Scientist: How does a nanobody grip a helical surface where glutamates and arginines surround a few hydrophobic side chains? That is the problem posed by this site on a DUF4398 domain-containing protein from Gammaproteobacteria.

The target is: MSCRHVIAFTLLGGLVAGCASEPPTFADRVMAEGQSRVEIARQWEKGSDEASRGEERVKAGRRLLDEGRAELREGEKLIASGNVAVRNSREAYRSLSLASEATVTARDADRRNERLEQIAEEWREGESRIKRGRERVEAANERIEEGESRLRSGQQLIDRGRDLMRSAENRYQRNESQS

The starting nanobody is: QVQLVESGGGLVQAGGSLRLSCAASGRPISRFNMGWFRQAQGKEREFVATITGSDGSTYYTNSVKGRFTISRDDATNTVYLQMNSLKPEDTAIYYCAARYYYSSAPDYNEDYYIYWGQGTQVTVSS

Colleague: The structures and binding outcomes here are all predictions, with no measurements behind them. Numbering runs sequentially along each chain, not by an antibody scheme. The binder's CDR1 arginines meet target Glu138, Glu145 and Glu148, while its CDR3 lays tyrosines against the helices and offers acidic side chains to target Arg87.

Scientist: What happens with phenylalanine in place of binder Arg31, glutamine in place of Tyr100 and serine in place of Tyr101?

Colleague: The design ranks far lower than the start, our baseline. Originally, Arg31 pairs with target Glu145 and Glu148 and hydrogen-bonds to Asn141; Tyr100 rests against target Leu72, Val137, Glu138 and Asn141; Tyr101 only grazes the target. The variant has no reliable pose. Losing charge and aromatic surface together probably hurts, but no swap is isolated.

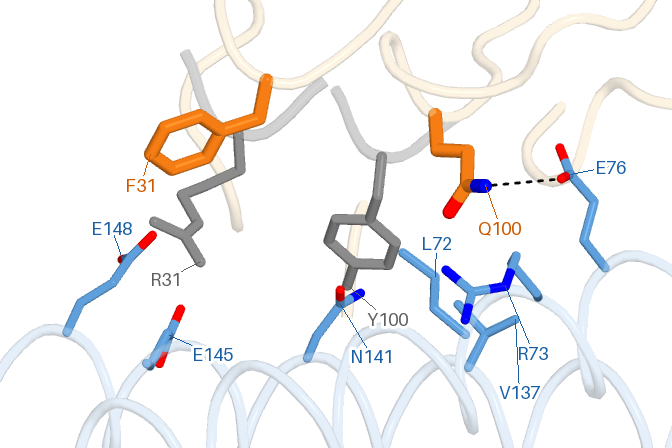
Glutamine at binder position 100 and phenylalanine at 31 near target Val137, Asn141 and Glu145, with old side chains gray, new ones orange and target residues blue. Each close-up shows one of several predicted models, with close polar atoms joined by dashes; the text goes by what most predictions agree on, which may be fewer bonds.

Scientist: And serine in place of Arg27?

Colleague: Predicted affinity falls. Arginine forms salt bridges with target Glu138 and Glu145, whereas short, neutral serine makes no lasting contact. Binder Tyr100 also loses its hydrogen bond to Glu138. This acidic patch seems to favor a long, positive side chain.

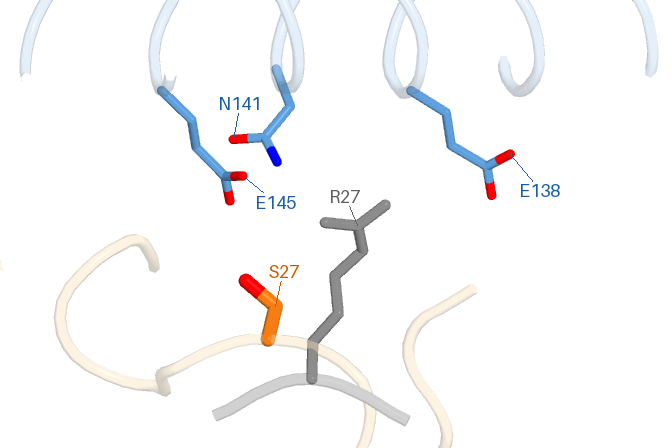
Serine in place of binder Arg27, with target Glu138, Asn141 and Glu145.

Scientist: What about lysine in place of Tyr115?

Colleague: That is expected to be a much weaker binder. Tyrosine hydrogen-bonds to target Glu138, and with lysine the complex cannot be placed confidently. Opposite charge alone apparently cannot replace the ring and its hydroxyl.

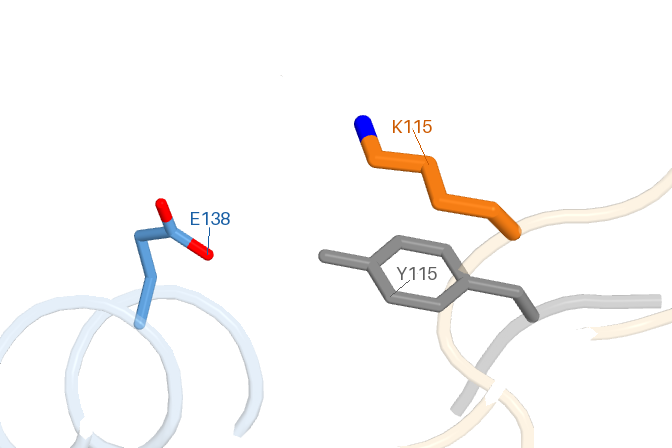
Lysine in place of binder Tyr115, with target Glu138.

Scientist: Suppose a step puts glutamate in place of Ser103 and methionine in place of Glu110.

Colleague: Predicted affinity falls sharply. Serine's hydrogen bond to target Glu76 gives way to glutamate lying against target Arg73, and methionine merely brushes target Arg87 where Glu110 makes a salt bridge. Binder Arg31, Tyr100 and Tyr102 lose hydrogen bonds too. Repulsion from Glu76 and the missing charge pair could both contribute.

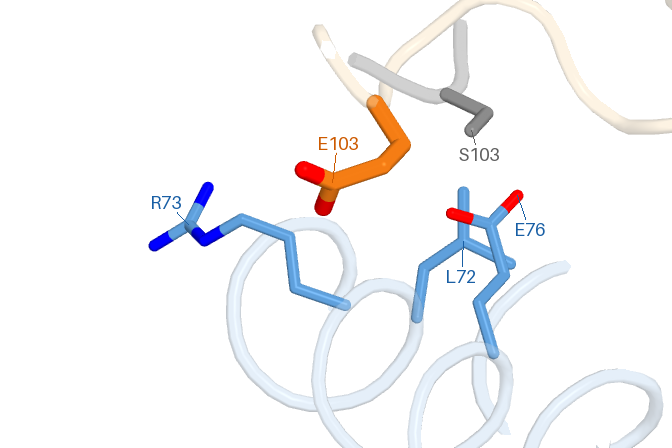
Glutamate in place of binder Ser103, with target Leu72, Arg73 and Glu76.

Scientist: How about valine in place of Tyr102, leucine in place of Ser104 and phenylalanine in place of Tyr112?

Colleague: It ranks far lower, with no dependable pose. In the baseline, Tyr102 covers target Leu72 and Ile144 and hydrogen-bonds to Asn141, Ser104 skims target Arg73, and Tyr112 lies on target Glu76 and Ala80. Valine may be too short to stand in for the ring, though the other swaps could share responsibility.

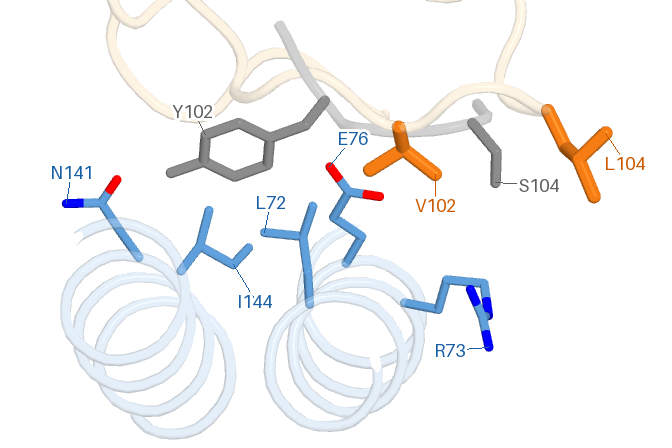
Valine at binder position 102 and leucine at 104, overlaid on the earlier pose, with target Leu72, Arg73 and Ile144.

Scientist: What comes of lysine in place of Arg27 with arginine in place of Ser54?

Colleague: Predicted affinity rises, and both swaps enter the baseline. Lysine keeps the salt bridge to target Glu138 but not Glu145, and neither residue at CDR2 position 54 steadily touches the target. The contacts don't explain the gain, although extra positive charge might suit this acidic site.

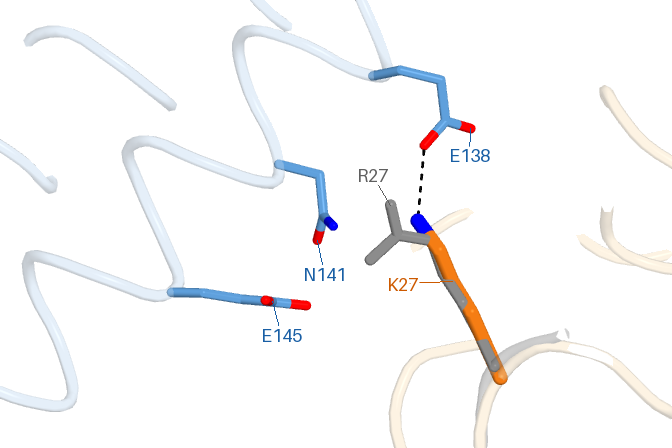
Lysine in place of binder Arg27, with target Glu138, Asn141 and Glu145.

Scientist: From there, tryptophan in place of Tyr100?

Colleague: The variant ranks far lower. Tyrosine sits against target Val137, Glu138 and Asn141 and hydrogen-bonds to Glu138; tryptophan yields no trustworthy pose. Its larger ring, lacking the hydroxyl, may fit poorly in this version of the binder.

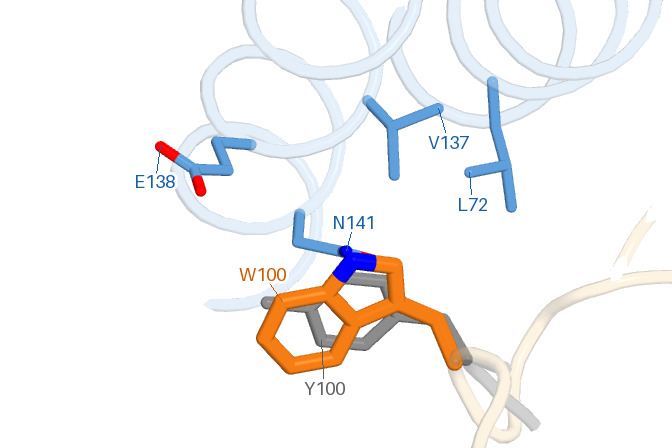
Tryptophan in place of binder Tyr100, with target Leu72, Val137, Glu138 and Asn141.

Scientist: And asparagine in place of Tyr102?

Colleague: A much weaker binder is expected. Asparagine hydrogen-bonds to target Asn141 and still touches Ile144, but gives up tyrosine's contact with Leu72. Binder Arg31 loses its bond to Asn141, and Tyr100 its hold on target Glu138. The ring probably both covers hydrophobic surface and steadies its neighbors.

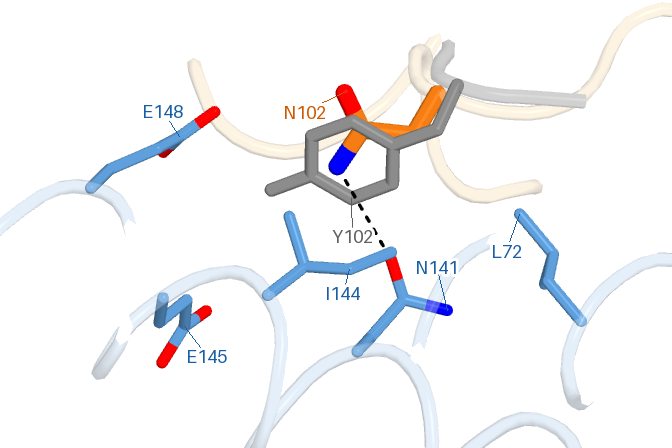
Asparagine in place of binder Tyr102, with target Leu72, Asn141 and Ile144.

Scientist: What of isoleucine in place of Asp111 and phenylalanine in place of Tyr112?

Colleague: Predicted affinity is essentially unchanged, so the baseline stays. Aspartate's salt bridge to target Arg87 and backbone bond to Asn83 disappear, while both new side chains reach target Ile79. Binder Lys27 gains a bridge to target Glu145, but binder Glu110 loses its bridge to Arg87, and Ile114 its bond to target Arg134. Added hydrophobic contact may offset the polar losses.

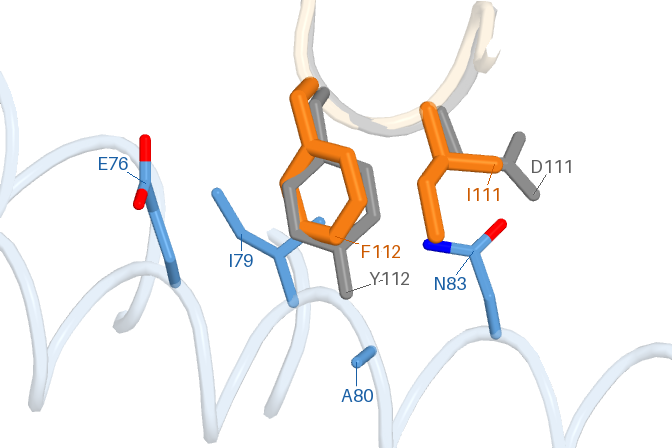
Isoleucine at binder position 111 and phenylalanine at 112, with the old binder overlaid on the new pose, near target Ile79, Ala80 and Asn83.

Scientist: Take threonine in place of Ser103 and serine in place of Ala105.

Colleague: That step ranks lower. Ser103 hydrogen-bonds to target Glu76 and Ala105 grazes it, while neither replacement holds a steady contact. Binder Arg99 gains a salt bridge to Glu76, apparently without making up the difference. The swaps' separate effects are unknown.

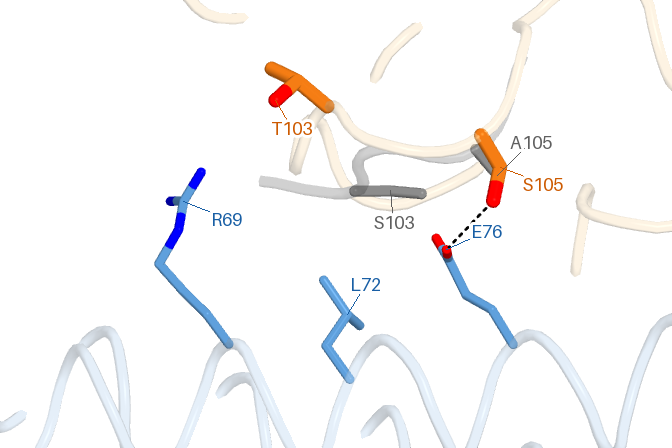
Threonine at binder position 103 and serine at 105, with target Arg69, Leu72 and Glu76.

Scientist: How does tyrosine in place of Asp107 fare?

Colleague: It is expected to be a stronger binder and becomes the baseline. Neither residue at this CDR3 position has a lasting target contact, so contacts offer no explanation. Removing a negative charge or changing the loop's preferred shape might help.

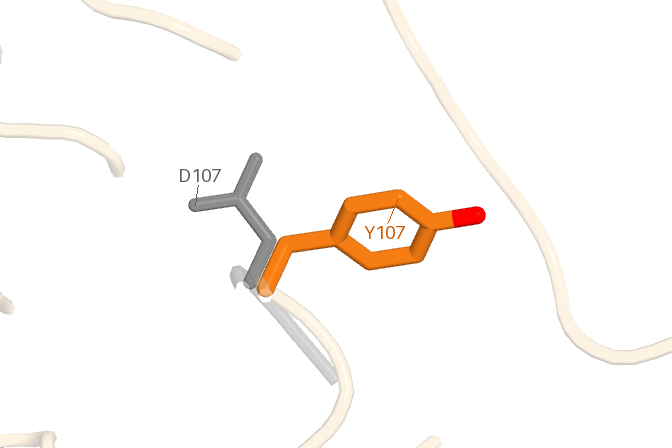
Tyrosine in place of binder Asp107, with no target residue near enough to draw.

Scientist: And arginine in place of Tyr100 with leucine in place of Ile114?

Colleague: Predicted affinity falls steeply, and no convincing pose emerges. Besides removing the ring that lies on target Val137, this step alters Ile114, which touches target Ile79 and bonds through its backbone to Arg134. Either change in shape could spoil the fit, despite arginine's attraction to glutamates.

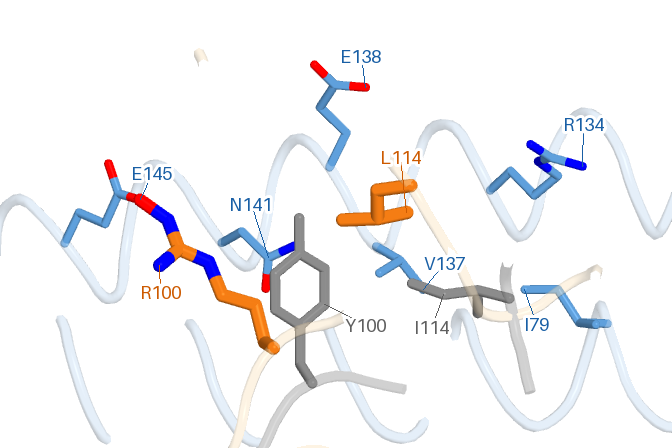
Arginine at binder position 100 and leucine at 114, with target Ile79, Arg134, Val137 and Glu138.

Scientist: What follows from glycine in place of Asp111 and glutamine in place of Tyr115?

Colleague: The design ranks far lower. Glycine keeps the backbone bond to target Asn83 but loses aspartate's packing and its bridge to Arg87. Glutamine fails to retain tyrosine's bond to target Glu138, and binder Ile114 lets go of Ile79 and Arg134. This end of CDR3 plausibly loosens as a whole.

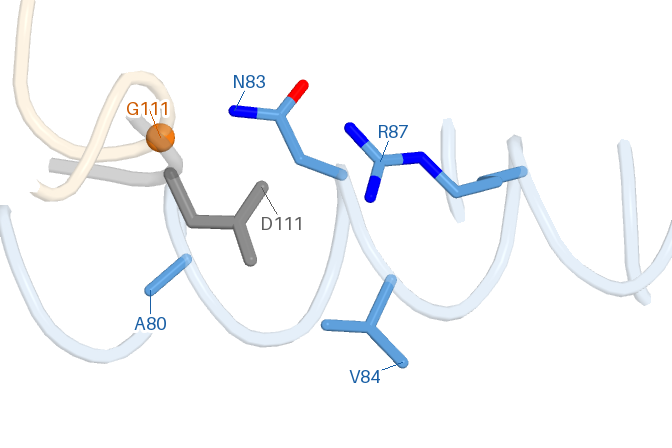
Glycine in place of binder Asp111, with target Ala80, Asn83, Val84 and Arg87.

Scientist: With Tyr107 in the baseline, what does tryptophan in place of Tyr100 do?

Colleague: Predicted affinity falls. Tryptophan settles against target Leu72, Val137 and Asn141, but lacks tyrosine's packing and hydrogen bond with Glu138. Binder Arg31 also loses its bond to Asn141. In this setting, the larger ring seems not to repay those losses.

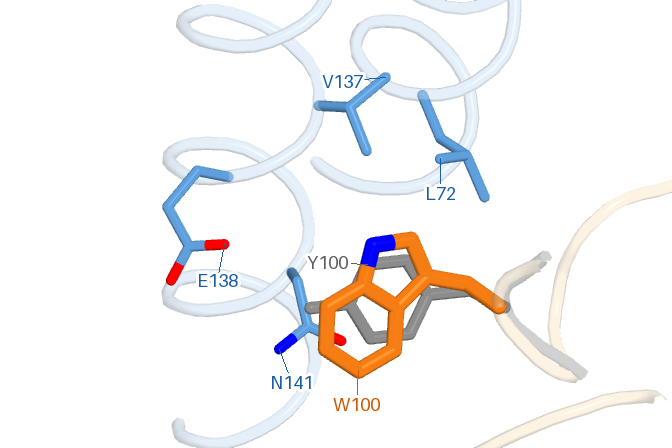
Tryptophan in place of binder Tyr100, beside target Leu72, Val137, Glu138 and Asn141.

Scientist: And aspartate in place of Gly56, tryptophan in place of Tyr100 and threonine in place of Ser103?

Colleague: This ranks higher, and all three swaps join the baseline. The pose shifts. Trp100 lies against target Val137, Glu138 and Asn141 without tyrosine's hydrogen bond, Thr103 keeps serine's bond to target Glu76, and position 56 still has no steady contact. Binder Arg54 now pairs with target Glu145, while Tyr102 gains contact with Glu145 and a backbone bond to Asn141. Meanwhile, binder Arg31 loses its links to target Asn141 and Glu148, and Tyr101 its bond to Glu148. The shift may accommodate swaps that appear in lower-ranking variants, but none earns the credit alone.

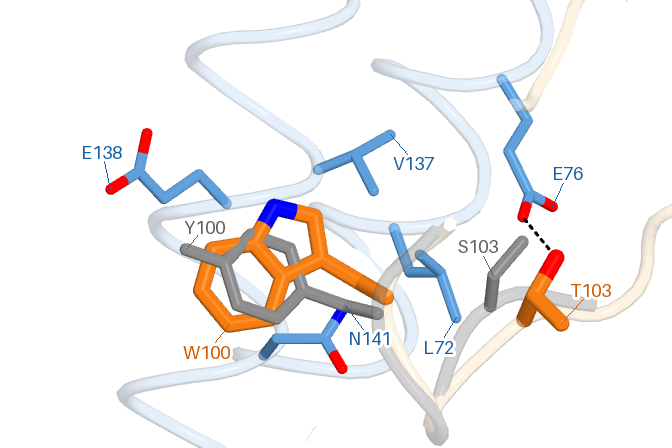
Tryptophan at binder position 100 and threonine at 103, with the old binder overlaid on the new pose, near target Glu76, Val137, Glu138 and Asn141.

Scientist: Which design is best overall?

Colleague: That one, carrying Lys27, Arg54, Asp56, Trp100, Thr103 and Tyr107. It ranks far higher than the start, and its interface is confidently predicted.

Its sequence is: QVQLVESGGGLVQAGGSLRLSCAASGKPISRFNMGWFRQAQGKEREFVATITGRDDSTYYTNSVKGRFTISRDDATNTVYLQMNSLKPEDTAIYYCAARWYYTSAPYYNEDYYIYWGQGTQVTVSS

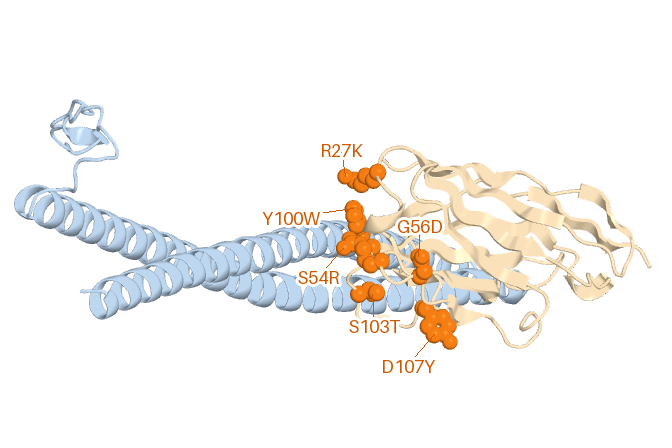
The whole final complex, with the target pale blue, the binder pale orange and side chains that differ from the start as orange spheres.

Scientist: So what does this target want from a binder?

Colleague: The predictions favor an interface carried by CDR3, with aromatic rings at binder positions 100 and 102 against target Val137, Asn141 and Ile144. Tyrosine suits both; tryptophan at 100 is favored only with its accompanying swaps and shifted pose. They also favor a small hydroxyl side chain at 103 for target Glu76, a ring at 112 near target Ile79, and keeping Ile114 beside target Arg134. Binder Asp111 answers target Arg87, though isoleucine is tolerated alongside Phe112. Target Glu145 suits a positive partner, supplied first by CDR1 and finally by Arg54.

The predictions argue against nonaromatic residues at 100 or 102, serine at 27, and replacing Tyr115, even though its bond is absent from the final pose. Glutamate at 103 and glycine at 111 also look unfavorable, though each appears only in combination with another swap.